Nanobody designs against a Demosthenesvirus tail assembly chaperone

The target is the tail assembly chaperone from Demosthenesvirus: MSFHSTTRPQWLDEALEFITLEMTALDQNHPDPLVGDYRVDAHPFETEPTIGFYVKVQKLSSSNEWDDISRFMETVVKHDSTSKLGDIAAALYDNAQESR

The starting binder is a nanobody, numbered sequentially along its chain: QVQLVETGGGLVQPGGSLKLSCAASGSLLSDYINGWYRQAPGKQRELVATMFTSGSTRSEDSVKGRFTISRDNAKNTVYLQMNSLKPEDTAVYYCNAITIEDGVQSYWGQGTQVTVSS

Folding the sequences together gives this model.
């Protein structure tokens, strides 16, 4: 079902893209990188006045299935938390490295 | 696949300006998330500016108000306008293009050196 990408607010798509950019820099700096066989997937949920998202990192297995290797859930006040996105990316990346 | 080539780096005095270019071939930059990163000696590579797939842009706090990312789709080139340069902006600057359709695929340029010195 792809309609969730067309119904998601632009700020959530941009948050996912920002997290991906930050994780890419972390991976570039890492002596044992995850390489390009991972993806980041995000699912929003809203509880007024806050919003949350559930983010996971998945790695493509040798059988071509996406396995979860890291998860993070965060609740933020709408539109004020871009400073936290770097911390979220770092936590996701560290957990993914520990889980490999 | 996309190939990226950065140009426009050089030596500049504090308070000066430079405009970096990242020319792409092989694919359209408008299909990617585009980023500018920098890496100073002995430090980790850090994100400085983003162009999201929506076309919206963001500059990080350390360069906000001074650096601006833009893109010319007809030239398939992304830019970083750098104003009010400071010695702490001295670094190798890298452009990057990322797609997330079937997993994260990222492509980097070779980097261009920016040196800000009095």
């Amino acid at each position: 079902m792809s309609f969730h990408s067309t119904t998601r607010p632009q700020w959530l798509d941009e948050a996912l893209e920002f997290i991906t950019l930050e994780m890419t820099a972390l991976d570039q700096n890492h002596p044992d990188p995850l390489v390009g066989d991972y993806r980041v997937d995000a699912h929003p949920f809203e509880t007024e006045p806050t919003i949350g998202f559930y983010v996971k990192v998945q790695k493509l297995s040798s059988s071509n299935e996406w396995d979860d290797i890291s998860r993070f859930m965060e609740t933020v006040v709408k539109h004020d938390s871009t400073s936290k996105l770097g911390d979220i990316a770092a936590a996701l990346y560290d957990n993914a490295q520990e889980s490999r | 696949q996309v190939q990226l080539v950065e140009t426009g780096g050089g030596l500049v005095q504090p308070g000066g300006s430079l405009k970096l270019s990242c020319a792409a071939s092989g694919s359209l930059l408008s299909d990617y998330i585009n980023g500018w990163y920098r890496q100073a000696p002995g430090k980790q590579r850090e994100l400085v500016a983003t162009m999201f797939t929506s076309g919206s842009t963001r500059s990080e706090d350390s360069v906000k108000g001074r650096f601006t990312i833009s893109r010319d789709n007809a030239k398939n080139t992304v830019y970083l306008q750098m104003n009010s340069l400071k010695p702490e902006d001295t670094a190798v600057y890298y452009c990057n293009a990322i797609t997330i359709e079937d997993g994260v695929q990222s492509y980097w340029g070779q980097g261009t050196q920016v040196t800000v010195s009095s």

All structures and binding outcomes here are computer predictions, not measurements.

Should Phe52Asn with Ile98Val make the binder worse than the starting design, our template? Yes, predicted binding is far worse. The binder's Phe52, in CDR2, lies against target Glu14, Glu17 and Phe18, and its Ile98, in CDR3, meets target Leu21 and Thr24. The variant finds no reliable placement. Both mutations remove nonpolar surface from the contact with the target helix, so either could be responsible.

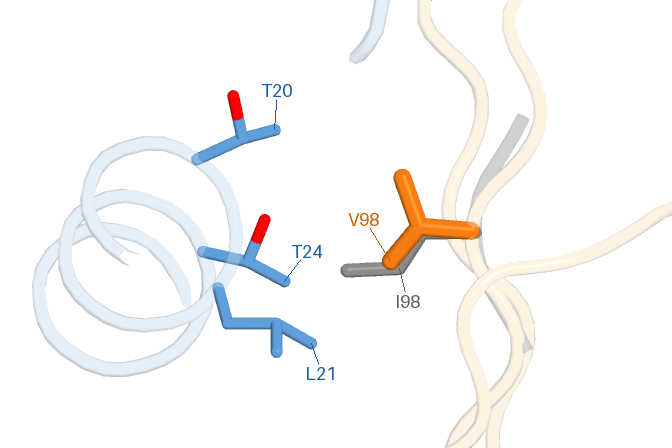
Ile98Val near target Thr20, Leu21 and Thr24, with the old side chain gray, the new one orange and the target's residues blue. Dashes in these pictures mark polar contacts in a single prediction; the text follows the consensus of the predictions, so the two can differ.

Where does Ser54Arg with Ile100Met stand relative to the template? Ahead of it in predicted binding, so both mutations carry forward. In CDR2, Arg54 trades serine's hydrogen bond to target Glu14 for a salt bridge with Asp13 and contact with Gln10, although binder Ser56 loses its bond to Gln10. In CDR3, Met100 keeps target Thr20 and also reaches Leu16. A positive charge plausibly suits this acidic helix, as a longer nonpolar chain suits the leucine.

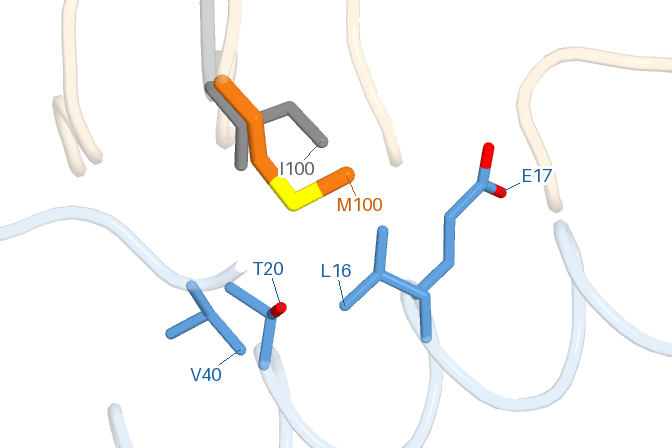
Ile100Met with target Leu16, Glu17, Thr20 and Val40.

Does the binder gain or lose affinity with Asn96Asp and Ser106Ile? It loses a great deal of predicted affinity. Both original CDR3 residues only graze target Thr24, with Asn96 also near Leu21. The model cannot place the variant with confidence. A charge beside the leucine or extra bulk beside the threonine might be unwelcome, but such faint contacts settle little.

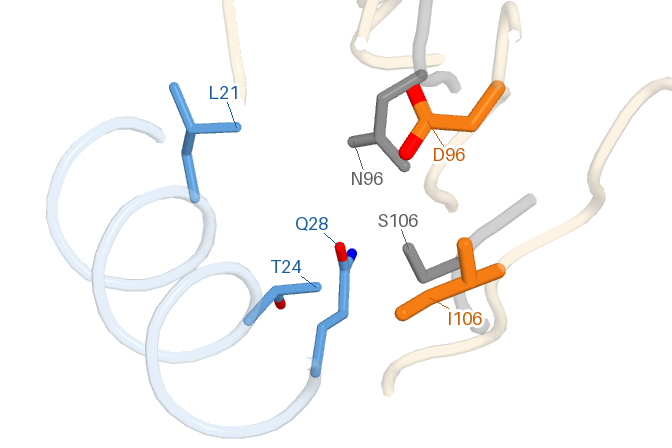
Ser106Ile and Asn96Asp near target Leu21, Thr24 and Gln28.

Does Phe52Gly with Arg58Tyr improve binding, or is it a liability? The model makes it a severe liability. In the template, both CDR2 residues rest on target Phe18, and Arg58 also hydrogen-bonds to target Thr82. No dependable complex emerges. Glycine removes the ring at 52 while tyrosine changes the shape and charge at 58, probably disturbing two supports for the same target side chain.

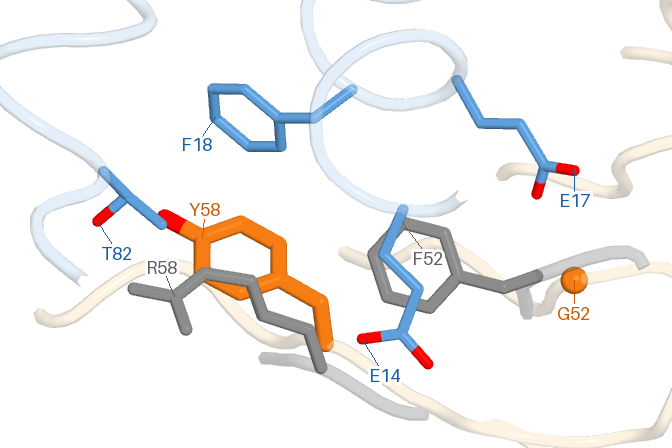
Arg58Tyr and Phe52Gly near target Glu14, Glu17, Phe18 and Thr82.

True or false: with Phe52Tyr and Gly103Pro, the binder falls short of the template? True, it is expected to bind much less well. Tyrosine adds just a hydroxyl to the ring beside target Glu14, Glu17 and Phe18. Proline constrains CDR3 where glycine brushes target Tyr38, Arg39 and Trp66. With no trustworthy structure, a crowded ring and a distorted loop both remain possible causes.

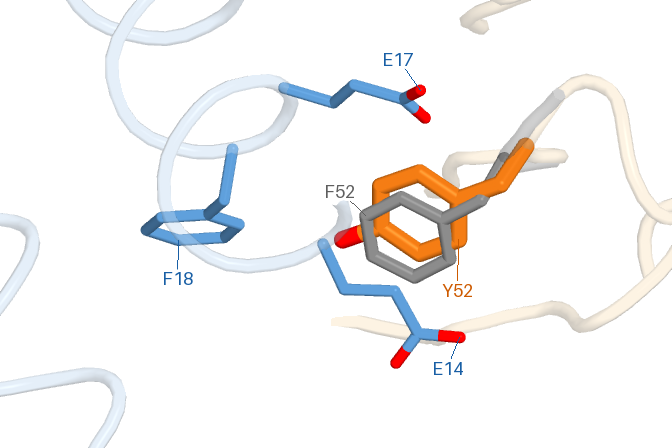
Phe52Tyr near target Glu14, Glu17 and Phe18.

Does Ile33Phe with Ser56Pro reduce the binder's hold on the target? Yes, the predicted hold is greatly reduced. The binder's Ile33, in CDR1, touches target Glu17 and Leu21, while its Ser56 hydrogen-bonds to target Glu14. The variant's position is uncertain. Phenylalanine may be too large for the space, and proline cannot donate serine's hydrogen bond.

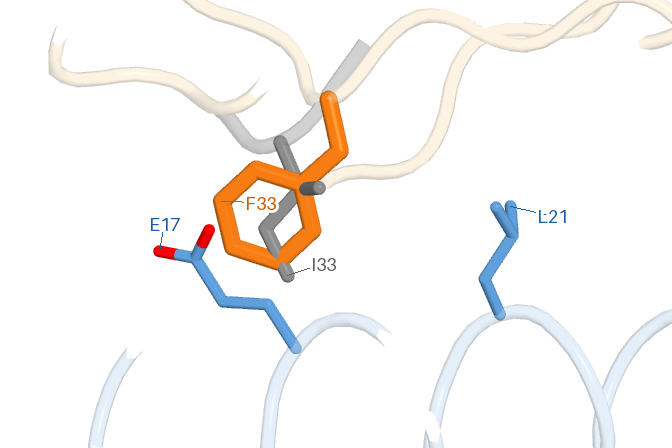
Ile33Phe beside target Glu17 and Leu21.

Should Phe52Asp with Ile98Leu bind worse than the template? Yes, far worse in the model, which offers no convincing arrangement. Aspartate would replace the binder's ring with a negative charge near target Glu14 and Glu17, inviting repulsion. Leucine is a milder change beside target Leu21, although this step does not separate the two.

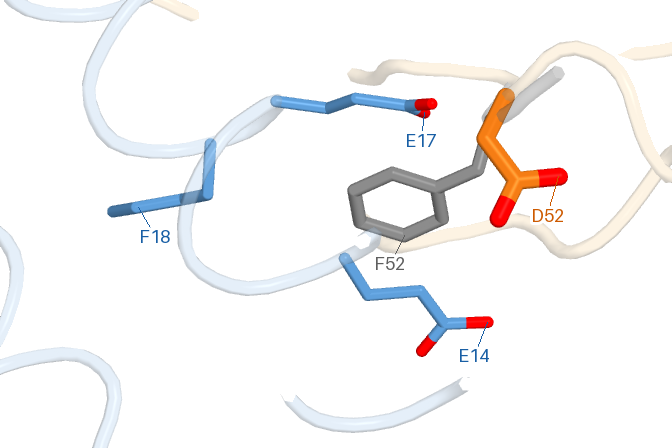
Phe52Asp near target Glu14, Glu17 and Phe18.

Where does Phe52Trp with Gly103Glu stand against the template? Far behind in predicted binding, with no settled placement. Tryptophan asks for more room than phenylalanine occupies against target Glu14, Glu17 and Phe18. Glutamate adds bulk and charge to the binder loop near target Tyr38, Arg39 and Trp66. Either may fit poorly.

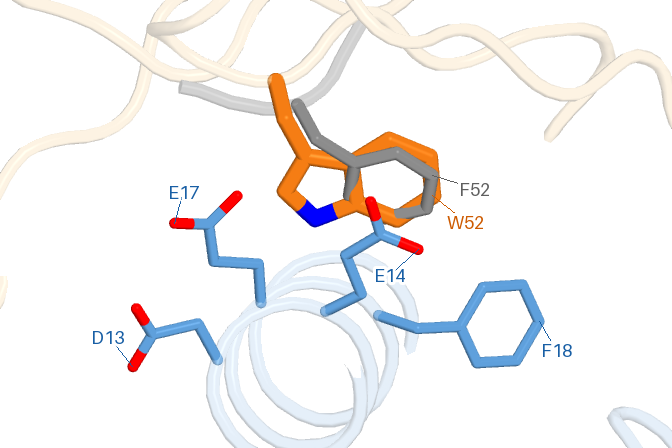
Phe52Trp near target Asp13, Glu14, Glu17 and Phe18.

Does the binder gain or lose affinity with Phe52Tyr and Arg54Tyr? Its computed affinity falls sharply. Tyr52 keeps target Glu17 and Phe18 but exchanges Glu14 for Leu21. Tyr54 lies on target Glu14 and Glu17, giving up the Asp13 salt bridge and the Gln10 contact. Binder Ile33 and framework Tyr37 both lose target Leu21, including Tyr37's hydrogen bond to its backbone. The two tyrosines seem to shift the fit along the helix.

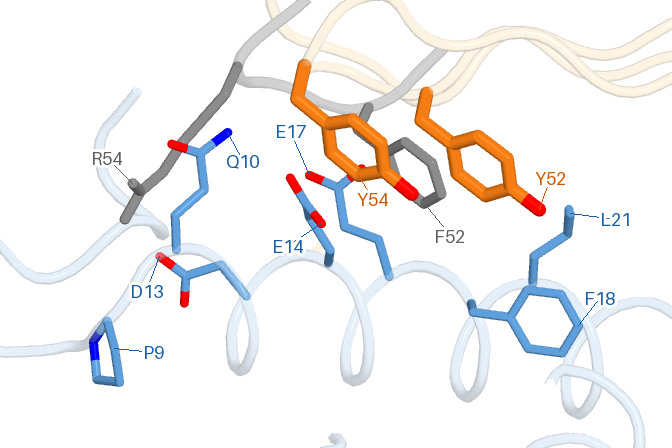
Phe52Tyr and Arg54Tyr with target Gln10, Asp13, Glu14, Glu17, Phe18 and Leu21.

Is Gly103Pro with Ser106Asp an improvement or a liability? A major liability, by the prediction. Binder Gly103 only skims target Tyr38, Arg39 and Trp66, and Ser106 only skims target Thr24, yet the variant cannot be reliably positioned. Proline might distort neighboring Val104, which hydrogen-bonds backbone to backbone with target Tyr38. Aspartate might also be costly to bury.

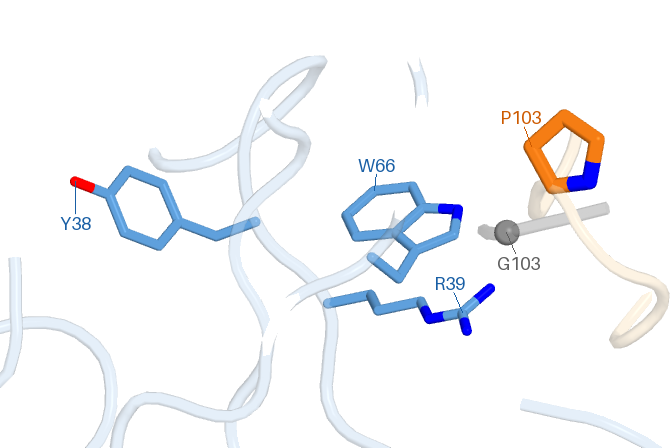
Gly103Pro near target Tyr38, Arg39 and Trp66.

True or false: with Ile33Pro and Gly103Ser, the binder no longer matches the template? False; it is predicted to bind better, and becomes the new template. Pro33 keeps target Glu17 but loses Leu21, and Ser103 still makes only glancing contacts, now including target Gly36. Binder Ile98 gains target Thr20, while Thr53 loses its packing on target Glu17. These contacts do not clearly explain the gain, which may come from steadier loops.

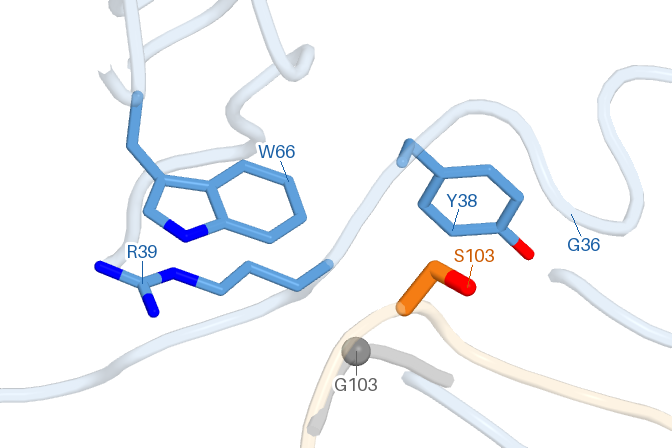
Gly103Ser with target Gly36, Tyr38, Arg39 and Trp66.

Does Pro33Gln with Ile98Val weaken the binder's hold? Yes, the modelled hold is much weaker, and the complex is poorly defined. Glutamine replaces a compact ring beside target Glu17 with a flexible polar chain. Valine shortens the side chain that spans target Thr20, Leu21 and Thr24. Together they may loosen the middle of the interface.

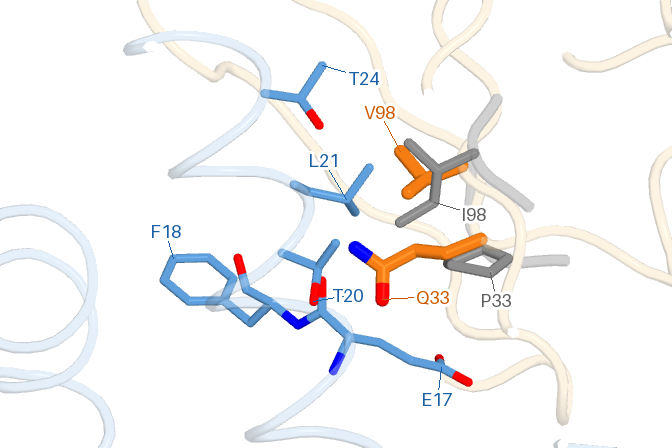
Ile98Val and Pro33Gln near target Glu17, Phe18, Thr20, Leu21 and Thr24.

Should Ser56Thr with Met100Ala bind worse than the template? Yes, predicted binding is far worse, with no credible placement. Threonine retains a hydroxyl like the one bonding to target Glu14, but adds a branch. Alanine is probably too short to cover target Leu16 and Thr20 as methionine does. That lost packing is a plausible cause, though it is not tested alone.

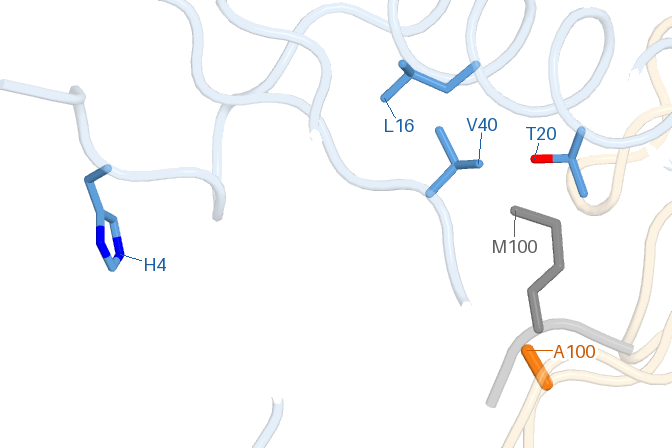
Met100Ala near target His4, Leu16, Thr20 and Val40.

Where does Asp102Tyr with Val104Ile stand relative to the template? Ahead in the model, and both CDR3 mutations are kept. Asp102 hardly reaches target Arg39 and Trp66, whereas Tyr102 packs against Leu60 and Trp66, a nonpolar patch that should suit an aromatic ring. Ile104 keeps valine's contacts with target Thr20, Tyr38 and Arg39 and the backbone bond to Tyr38, but loses the one to Gly36. The added packing may outweigh that loss.

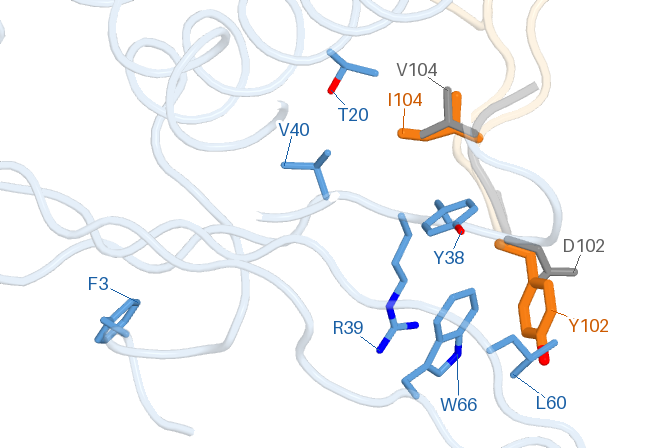
Val104Ile and Asp102Tyr with target Thr20, Tyr38, Arg39, Leu60 and Trp66.

Does the binder gain or lose affinity with Ile98Val and Ser106Ala? It loses predicted affinity. Val98 keeps target Leu21 but exchanges Thr20 for Thr24, which Ala106 now also packs against. Binder Pro33, Met100 and Ser103 pick up contacts, but Arg45 loses its backbone hydrogen bond to target Asn29 and Trp108 loses its packing on Thr24. The fit seems to loosen at that end of the helix.

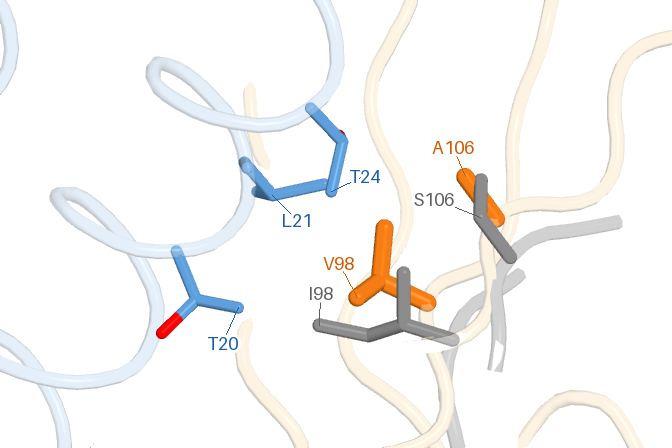
Ile98Val and Ser106Ala with target Thr20, Leu21 and Thr24.

Does Arg54Lys with Ser103Arg help binding or hurt it? It is predicted to hurt. In the current template, Arg54 hydrogen-bonds to the backbone of target Arg8, packs on Gln10 and pairs with Asp13, whereas Lys54 merely brushes Gln10. Arg103 turns serine's hydrogen bond with target Asp37 into a salt bridge, and binder Met100 gains target Glu17, apparently without making up the loss. Arginine's broad, multi-donor tip may matter at 54 beyond its charge.

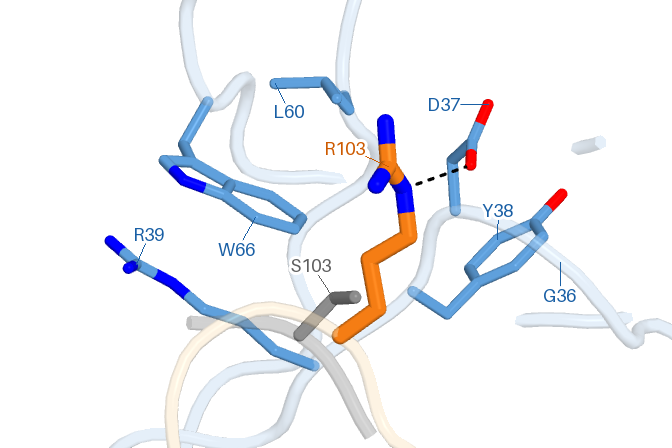
Ser103Arg with target Gly36, Asp37, Tyr38, Arg39, Leu60 and Trp66.

True or false: with Ile98Leu and Ser103Ile, the binder binds less well than the template? False; it is expected to bind about as well, and the template stays. Leu98 keeps target Thr20 and Leu21. Ile103 gives up the hydrogen bond and packing with target Asp37 to lie against Trp66, and binder Ile104 gains target Thr24. The exchanges may cancel. Leucine's tolerance here also points to Phe52Asp as the likelier cause of their earlier joint loss.

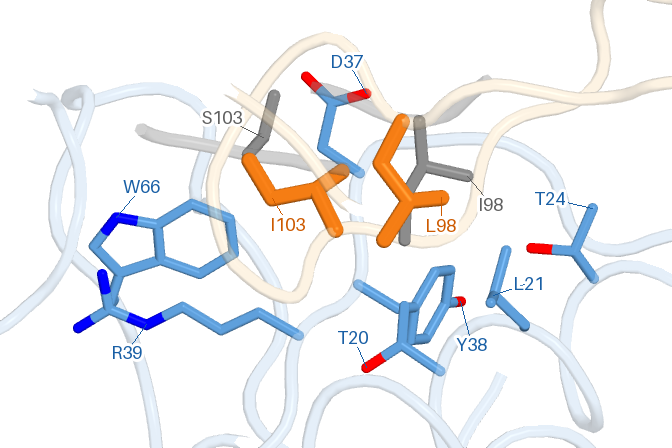
Ser103Ile and Ile98Leu with target Thr20, Leu21, Asp37, Tyr38, Arg39 and Trp66.

Does Pro33Arg with Ile98Arg reduce the binder's hold? Yes, drastically in the prediction, which yields no reliable complex. Although the target helix is acidic, binder Pro33 packs directly against target Glu17, and Ile98 covers Thr20 and Leu21. Two long, charged side chains probably crowd this area and are costly to shield from water.

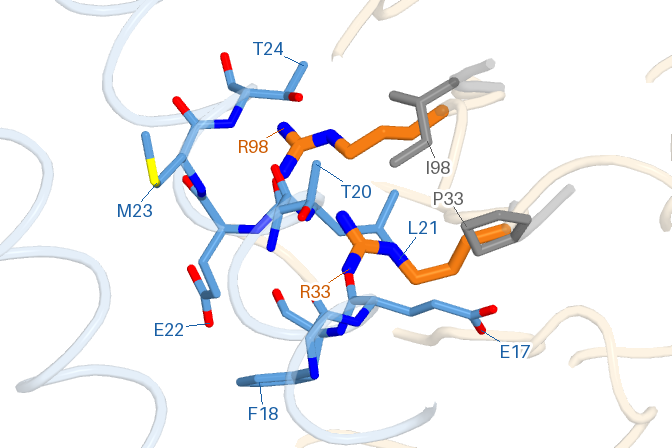
Ile98Arg and Pro33Arg near target Glu17, Phe18, Thr20, Leu21 and Thr24.

Should Phe52Ile with Ser106Gly bind worse than the template? Yes, computed binding is far worse. Ile52 still touches target Glu14 and Glu17 but loses Phe18, and Gly106 has no lasting contact where serine grazed target Thr24. Binder Leu47 gains target Leu21. The missing contact between aromatic rings may matter, as may a floppier CDR3.

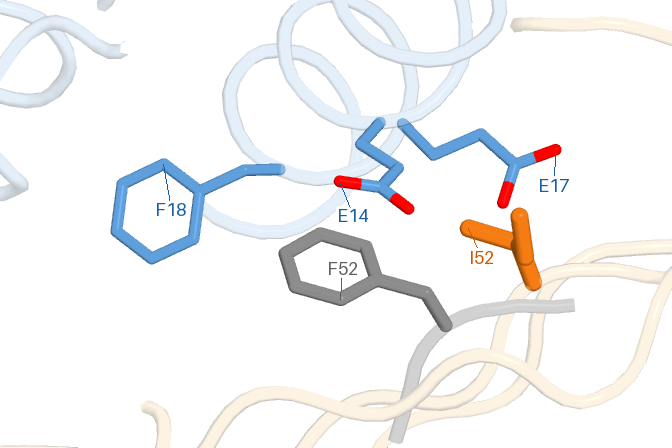
Phe52Ile with target Glu14, Glu17 and Phe18.

The best design overall carries Ile33Pro, Ser54Arg, Ile100Met, Asp102Tyr, Gly103Ser and Val104Ile. It is predicted to bind far better than the starting design, with moderate confidence in its interface.

Its sequence is: QVQLVETGGGLVQPGGSLKLSCAASGSLLSDYPNGWYRQAPGKQRELVATMFTRGSTRSEDSVKGRFTISRDNAKNTVYLQMNSLKPEDTAVYYCNAITMEYSIQSYWGQGTQVTVSS

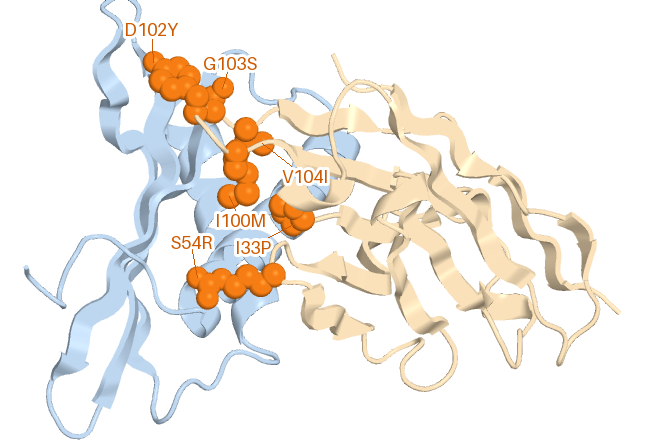
The final complex, with the target pale blue, the binder pale orange and the side chains that differ from the start as orange spheres.

What does this target want from a binder? Along its helix, the predictions favor phenylalanine at binder position 52 against target Phe18, arginine at 54 reaching Asp13, and hydroxyls at 53 and 56 bonding to Glu17 and Glu14. They favor compact proline at 33, isoleucine or leucine at 98 over target Thr20 and Leu21, and methionine at 100 reaching Leu16. Binder Tyr37, Arg45 and Trp108 hold the stretch from target Leu21 to Asn29.

On the target's strands, the predictions favor an aromatic residue at binder position 102 against Leu60 and Trp66, and a branched nonpolar residue at 104 whose backbone pairs with target Tyr38. Position 103 accepts serine or isoleucine.

The predictions argue against replacing binder Phe52, Arg54 or Ser106, shortening 98 or 100, putting proline at 103, and adding bulk at 33 or charge at 98. Because every mutation comes paired with another, these preferences are inferences, best supported where a pattern recurs, as it does for Phe52.